Client: The site on this target, a DRBM domain-containing protein from Agaricomycetes, includes a tryptophan, its only aromatic residue, set in a helix. I have a nanobody aimed at it.

The target sequence: MANEGTVLLNNWLQARNRVTSLSWEESTTGPRHSPQWTSVCKIDGQDYGRGTGAQKHLARDIAAKAALERLIQESE

The starting nanobody: QVQLQESGGGLVQAGGSLRLSCAASGTTGKVIFMGWYRQAPGKERELVAGIIGRTTIFYADSVKGRFTISRDNAKNTVYLQMNSLKPEDTAVYYCAVMQLSGRRGLELYQYWGQGTQVTVSS

A model of the two together, with the target as the first chain:
Amino acid sequence: MANEGTVLLNNWLQARNRVTSLSWEESTTGPRHSPQWTSVCKIDGQDYGRGTGAQKHLARDIAAKAALERLIQESE
Amino acid sequence: QVQLQESGGGLVQAGGSLRLSCAASGTTGKVIFMGWYRQAPGKERELVAGIIGRTTIFYADSVKGRFTISRDNAKNTVYLQMNSLKPEDTAVYYCAVMQLSGRRGLELYQYWGQGTQVTVSS
Repeated sequence: MANEGTVLLNNWLQARNRVTSLSWEESTTGPRHSPQWTSVCKIDGQDYGRGTGAQKHLARDIAAKAALERLIQESE
Repeated sequence: QVQLQESGGGLVQAGGSLRLSCAASGTTGKVIFMGWYRQAPGKERELVAGIIGRTTIFYADSVKGRFTISRDNAKNTVYLQMNSLKPEDTAVYYCAVMQLSGRRGLELYQYWGQGTQVTVSS
């Protein structure tokens, strides 16, 4: 399933009562029928991860995986 | 190359138990996830249980209280103890490992086992 990163990130945050710290900043480039999505995963307003993809959920998944790695590094 | 060796599937009557094992070898970076997904015919693959980072454990609502995930770090092996099995647990179960590797340890790679069939008869 292409959303594994976002699921894992949400679960990690939920275990710490930090789900509300998560927000997204997203943009597109290219033609409207075939856009390239960029998603930035933010934790407490800070950029924690970035991803790109042909669909929003794919860009978010990459960004979420990067953010999760950083959160684990900071807390473990 | 990361290799995953799965074992423990099979046929069991409802109410029974199975224990799945998955041994990871060839890891070259930081493993940030070890766990189990399952896929029943005609359904999307779903996360069943996982260990995120060092200490965070997740269970799908449908398996809470019946399944237990654990890890032996010395053997780089994750286990899924499945108790009180129901016919709706019938699926192919996949071990999954996510590792950070590559230059500076910043690239996330995801590896899957070949899957093991679990069949629960009524």

What surrounds that tryptophan?

Consultant: With both chains numbered sequentially, not by an antibody scheme, it is the target's Trp12. Its helix also presents Glu4, Leu8, Asn11 and Arg16. A second helical stretch supplies Lys65, Leu68, Glu69 and Ile72, while Met1 and Glu76 form the chain ends. Every structure and every shift in binding here comes from computation, not experiment.

Client: Taking the starting nanobody as the parent sequence, what does p.Gly53Met in CDR2 do?

Consultant: It is predicted to be deleterious. The binder's Gly53 just grazes the target's Ile72 and Glu76, and with methionine there, no reliable bound structure emerges. There may be no room for a long side chain, or the loop may need glycine's backbone freedom.

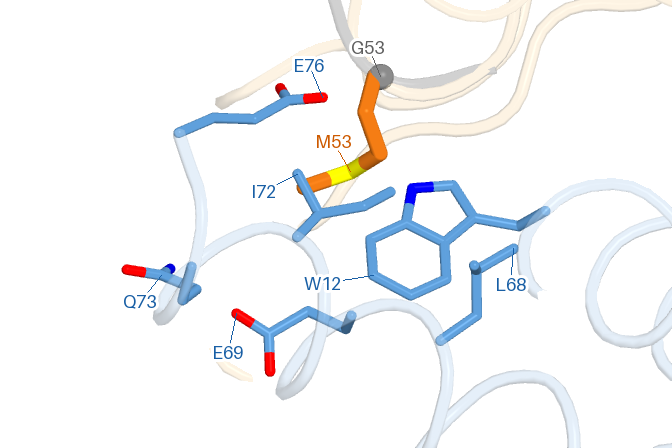
The p.Gly53Met mutant laid onto the parent's pose near target Leu68, Ile72 and Glu76, with the old side chain gray, the new one orange and target residues blue. Here and below, any dashes link polar atoms that lie close in one sampled model; some don't hold up in repeat predictions, and the text doesn't count them.

Client: And p.Thr55Val, in the same loop?

Consultant: That is predicted to be neutral. Valine keeps threonine's branched shape without its hydroxyl, and both only brush the target's Arg16 and Glu76. The hydroxyl seems to contribute little here.

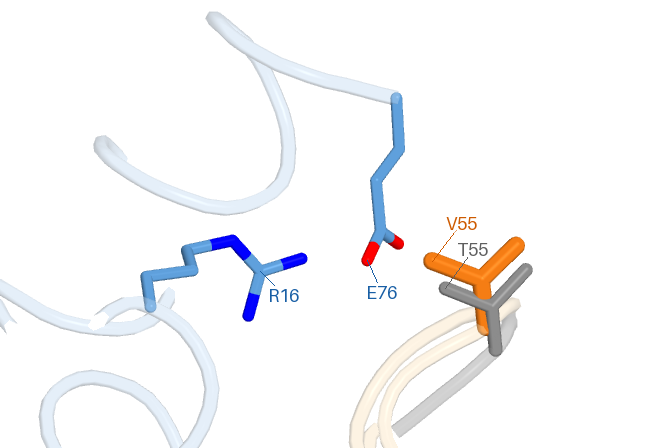
The p.Thr55Val edit beside target Arg16 and Glu76.

Client: How does p.Gln110Asn in CDR3 fare?

Consultant: It comes out level in the prediction. The binder's glutamine has only glancing contact with the target's Glu4 and Lys65. The shorter asparagine makes a hydrogen bond to Glu4, but that brings no net gain.

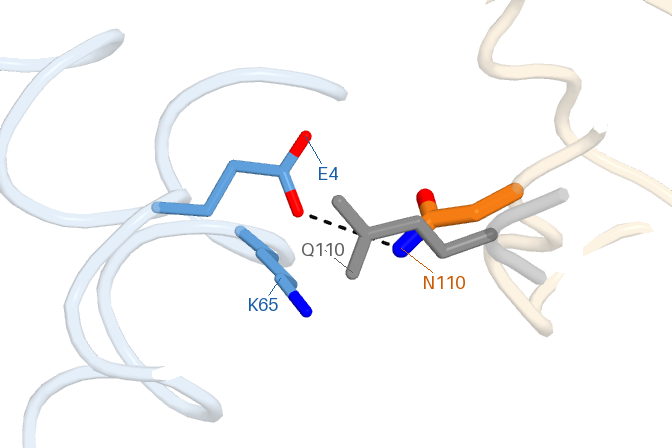
The p.Gln110Asn edit with target Glu4 and Lys65.

Client: What about p.Phe33Tyr in CDR1?

Consultant: This mutant is also predicted to be neutral. Either ring rests against the target's Leu8, so the added hydroxyl appears to be tolerated. Elsewhere, the binder's Ile52 gains contact with target Ile72, while its Arg54 stops packing against target Glu76.

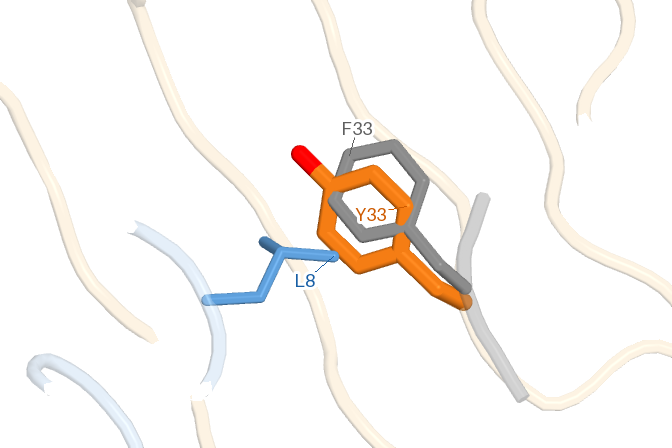
The p.Phe33Tyr edit next to target Leu8.

Client: Back in CDR2, what happens with p.Thr55Ser?

Consultant: The prediction puts it level with the parent sequence. Serine keeps the faint contact with target Glu76 and loses the one with Arg16. Since either the methyl or the hydroxyl can go, this binder position looks peripheral.

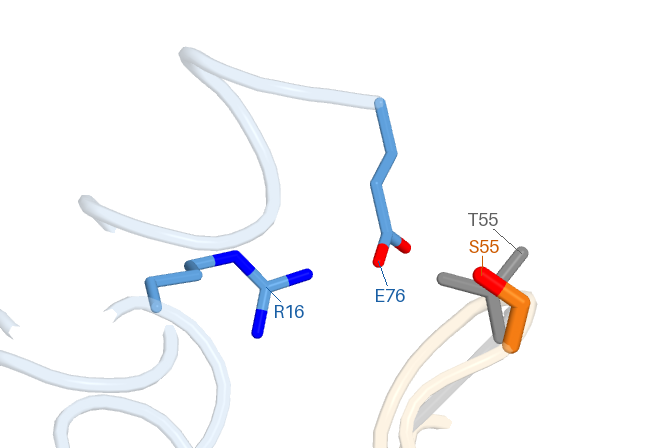
The p.Thr55Ser edit with target Arg16 and Glu76.

Client: What does p.Ile32Leu do in CDR1?

Consultant: It is predicted to be neutral, although the contacts shift. Isoleucine lies against the target's Ile72, whereas leucine meets Leu8 and Leu68. The binder gains hydrogen bonds from Tyr37 to target Glu4 and from Gln110 to the backbone of target Met1, and its Leu106 reaches target Ala66. However, binder Ile52 loses target Leu68, and binder Met98 loses target Leu8. The gains and losses plausibly cancel.

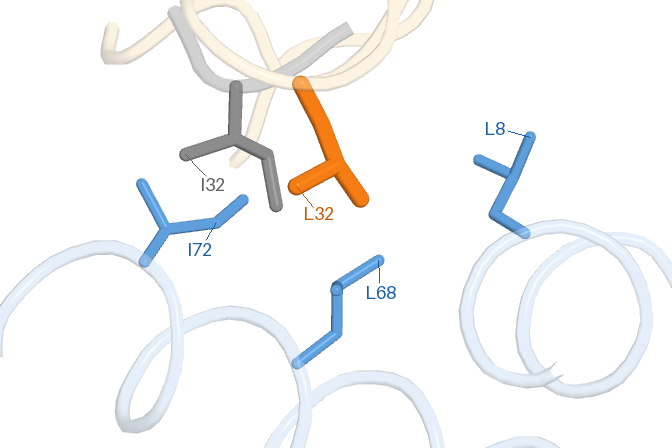
The p.Ile32Leu edit among target Leu8, Leu68 and Ile72.

Client: How about p.Ile52Asp in CDR2?

Consultant: That mutant comes out behind in the prediction. The binder's Ile52 nestles among the target's Leu8, Trp12 and Leu68, a hydrophobic patch spanning both helical stretches. With aspartate, the complex cannot be modelled with confidence. Aspartate probably fills the space poorly, and burying its charge there would be costly.

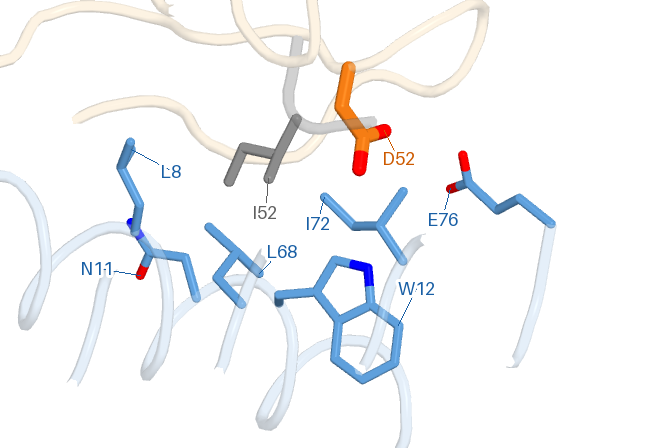
The p.Ile52Asp mutant laid onto the parent's pose, facing target Leu8, Trp12 and Leu68.

Client: And p.Ile52Val?

Consultant: It too is predicted to be deleterious, again without a dependable pose. Valine is hydrophobic and branched like isoleucine, but one carbon smaller. The two mutants together suggest that nonpolar character is not enough: the side chain also needs the reach to meet the target's Leu8, Trp12 and Leu68.

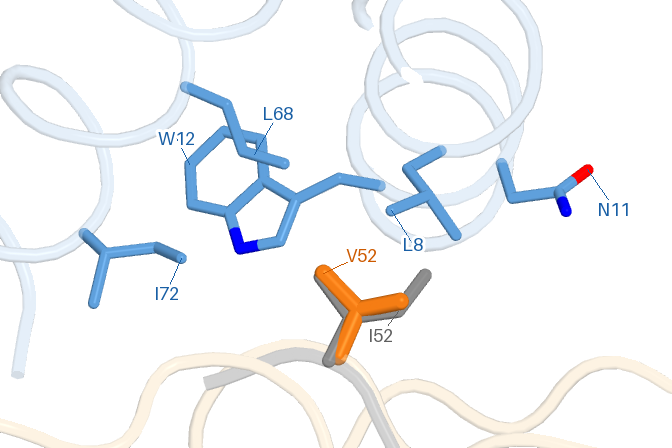
The p.Ile52Val edit with target Leu8, Trp12 and Leu68.

Client: Further along CDR2, what is the effect of p.Thr56Lys?

Consultant: The edit is predicted to be deleterious. The binder's Thr56 sits against the target's Trp12 and hydrogen bonds to Arg16, while the lysine mutant has no trustworthy placement. Lysine likely cannot replace that compact, polar fit, and it would put a positive charge near the arginine.

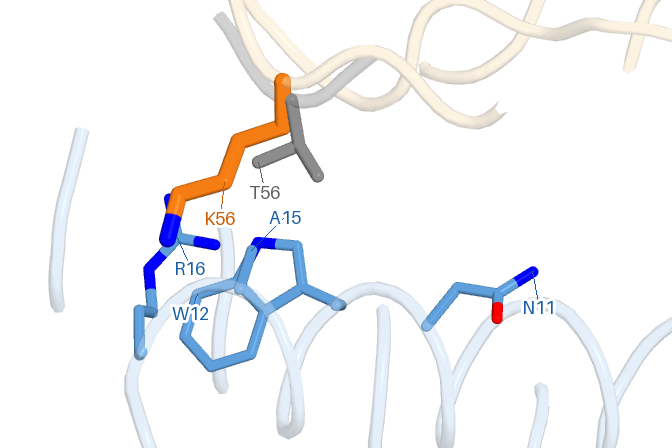
The p.Thr56Lys mutant laid onto the parent's pose near target Trp12 and Arg16.

Client: What comes of p.Phe33Ser?

Consultant: It comes out level in the prediction. Serine hardly reaches the target's Leu8, which the phenylalanine leans on. The binder's Ile32 also loses target Ile72, while its Met98 picks up target Lys65. If the whole ring can go at no evident cost, it probably offers little net benefit.

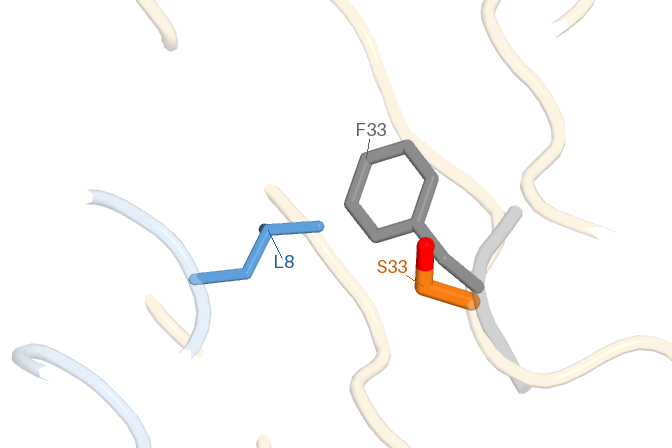
The p.Phe33Ser edit opposite target Leu8.

Client: And p.Phe33Leu?

Consultant: This one is predicted to be strongly beneficial, and it becomes the parent sequence. Leucine packs against the target's Leu8 just as phenylalanine does, and the new contacts appear elsewhere. The binder's Ile32 adds target Leu68 and Glu69, and framework Tyr37 forms a hydrogen bond to target Glu4. My inference is that leucine keeps the hydrophobic contact that serine gives up, yet lets its neighbours settle better than either aromatic ring allows.

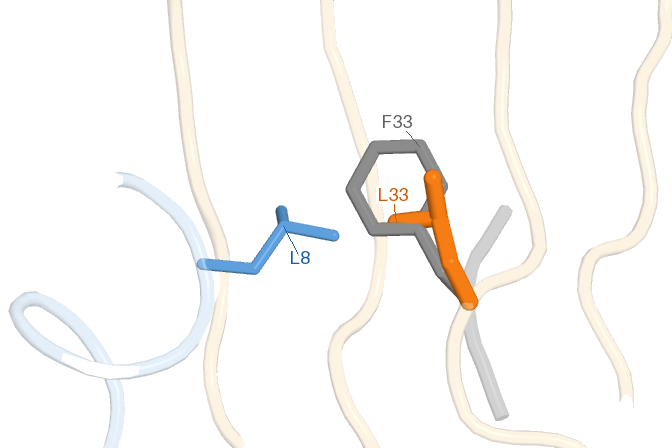
The p.Phe33Leu edit beside target Leu8.

Client: On that parent sequence, what does p.Val31Lys in CDR1 do?

Consultant: It is predicted to be neutral. The binder's valine has no consistent contact with the target, and lysine only skims target Ile72. The position seems exposed enough to accept a charge without making use of it.

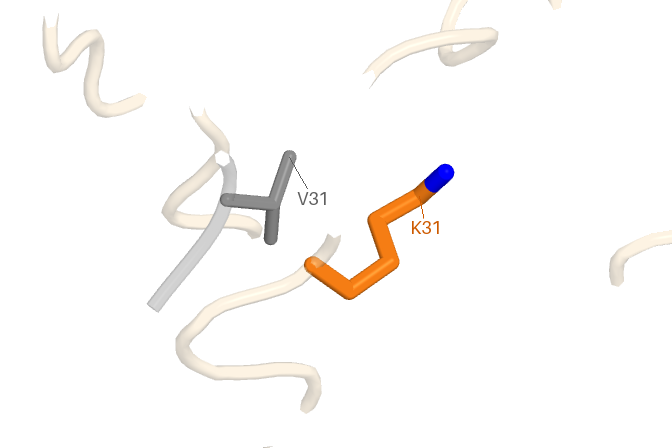
The p.Val31Lys edit, with no target residue close enough to be drawn.

Client: How does p.Gln110Arg compare?

Consultant: It comes out ahead in the prediction and is carried forward with p.Phe33Leu. Where glutamine only grazes the target's Glu4, arginine forms a salt bridge with it, though it also lies near the like charge of target Lys65. The binder's Met98 and Leu108 lose their contacts with Lys65, and Leu108 gains target Glu69. A long side chain that engages Glu4 properly seems to outweigh those costs.

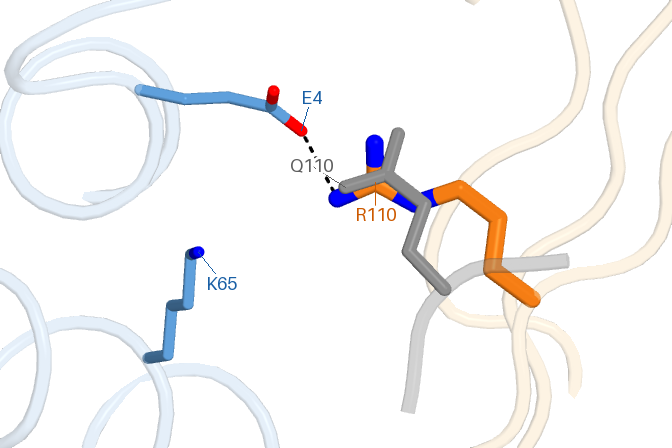
The p.Gln110Arg edit with target Glu4 and Lys65.

Client: What about p.Thr56Arg?

Consultant: That mutant falls far behind in the prediction. Threonine's contact with target Trp12 and hydrogen bond to Arg16 give way to a complex with no credible pose. Arginine can stack on tryptophan in other settings, but here, like lysine, it is probably too long and unfavorably charged.

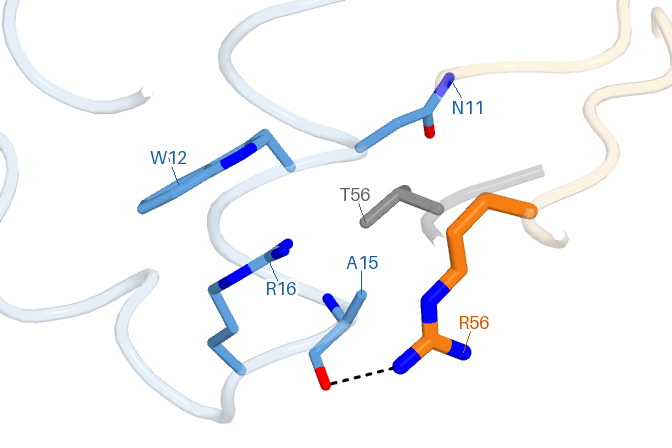
The p.Thr56Arg edit near target Trp12 and Arg16.

Client: And p.Thr56Ile?

Consultant: It is predicted to be strongly deleterious as well, and its binding mode is uncertain. Isoleucine is uncharged, so repulsion cannot explain all three results. All three replacements are larger than threonine and lack its hydroxyl. That points to a need for a small hydrogen-bonding side chain beside the target's Trp12 and Arg16, though these mutants do not separate size from bonding.

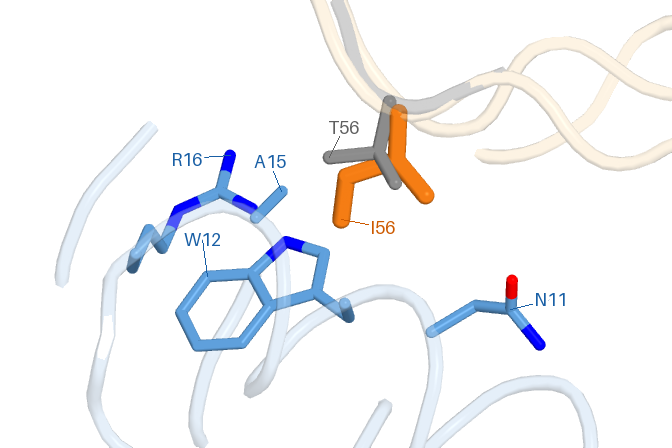
The p.Thr56Ile mutant laid onto the parent's pose by target Trp12 and Arg16.

Client: In CDR3, what does p.Gly102Arg do?

Consultant: It is predicted to be beneficial, so it joins the parent sequence. Neither the glycine nor the arginine keeps a steady contact with the target, so direct contacts do not explain the gain. Elsewhere, the binder's Lys30, Leu108 and Arg110 gain packing against the target's Gln73, Lys65 and Met1, respectively. A change in loop shape or overall charge could be responsible, but that is conjecture.

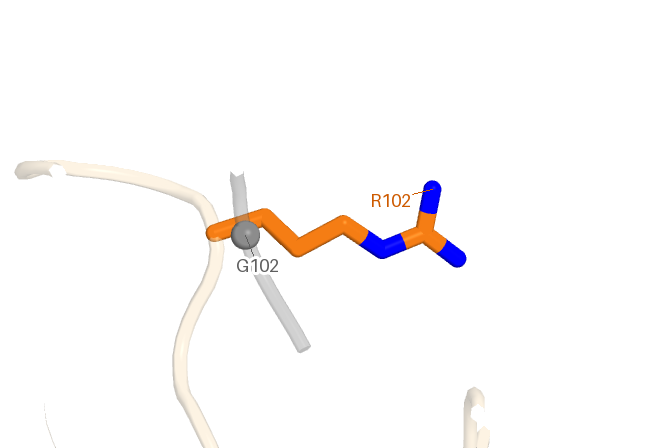
The p.Gly102Arg edit, with no target residue near enough to be drawn.

Client: And p.Arg110Tyr?

Consultant: It comes out level in the prediction, so arginine stays. Arginine packs against target Met1 and pairs with Glu4, at the price of sitting near Lys65. Tyrosine gives up the packing and the salt bridge, but hydrogen bonds to both Glu4 and Lys65 without any repulsion. A positive charge therefore seems optional. What these two share, and glutamine and asparagine may lack, is the length to engage Glu4 well.

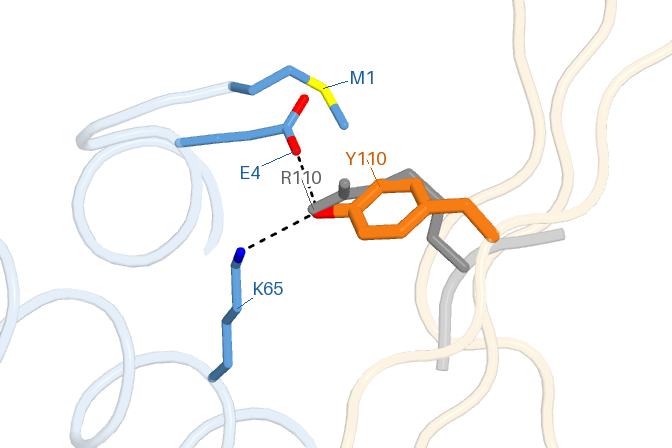
The p.Arg110Tyr edit with target Met1, Glu4 and Lys65.

Client: Which design is best overall?

Consultant: The one carrying p.Phe33Leu/p.Gly102Arg/p.Gln110Arg. It comes out far ahead of the starting nanobody in the prediction, and its interface is modelled with confidence.

Its sequence: QVQLQESGGGLVQAGGSLRLSCAASGTTGKVILMGWYRQAPGKERELVAGIIGRTTIFYADSVKGRFTISRDNAKNTVYLQMNSLKPEDTAVYYCAVMQLSRRRGLELYRYWGQGTQVTVSS

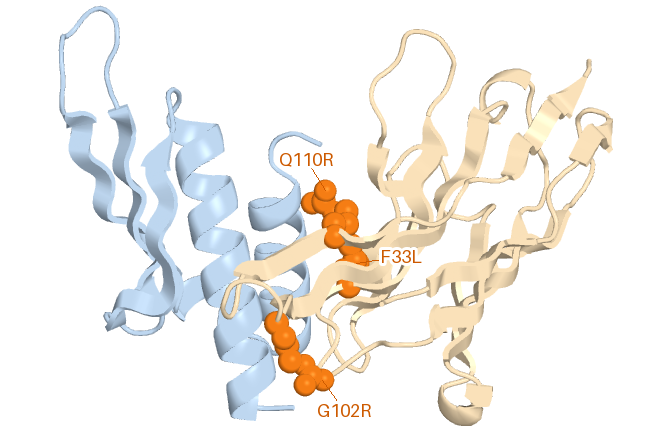
The whole final complex, with the target pale blue, the binder pale orange and the side chains that differ from the start shown as orange spheres.

Client: So what does this target want from a binder?

Consultant: The predictions favor a closely fitted hydrophobic center. The binder's Ile52 covers the target's Leu8, Trp12 and Leu68, its Leu33 meets Leu8, and its Ile32 lies along Leu68, Glu69 and Ile72. These positions suit aliphatic side chains, with leucine preferred over a ring or serine at 33, and either isoleucine or leucine acceptable at 32 in the starting design.

Around that center, they favor the binder's small, polar Thr56 against target Trp12 and Arg16, and a long arginine or tyrosine at 110 that reaches target Glu4 alongside binder Tyr37. Arginine at binder position 102 helps for unclear reasons. The binder's Lys30 and Arg54 hold the target's end around Glu76, and its Met98, Leu100 and Leu108 cover target Lys65 and Glu69, although no mutant tests those binder residues.

Binder positions 31 and 55 tolerate the edits tried. The predictions argue against shortening or charging the binder's Ile52, putting a bulky side chain in place of Gly53, or replacing Thr56 with something larger, whether charged or hydrophobic.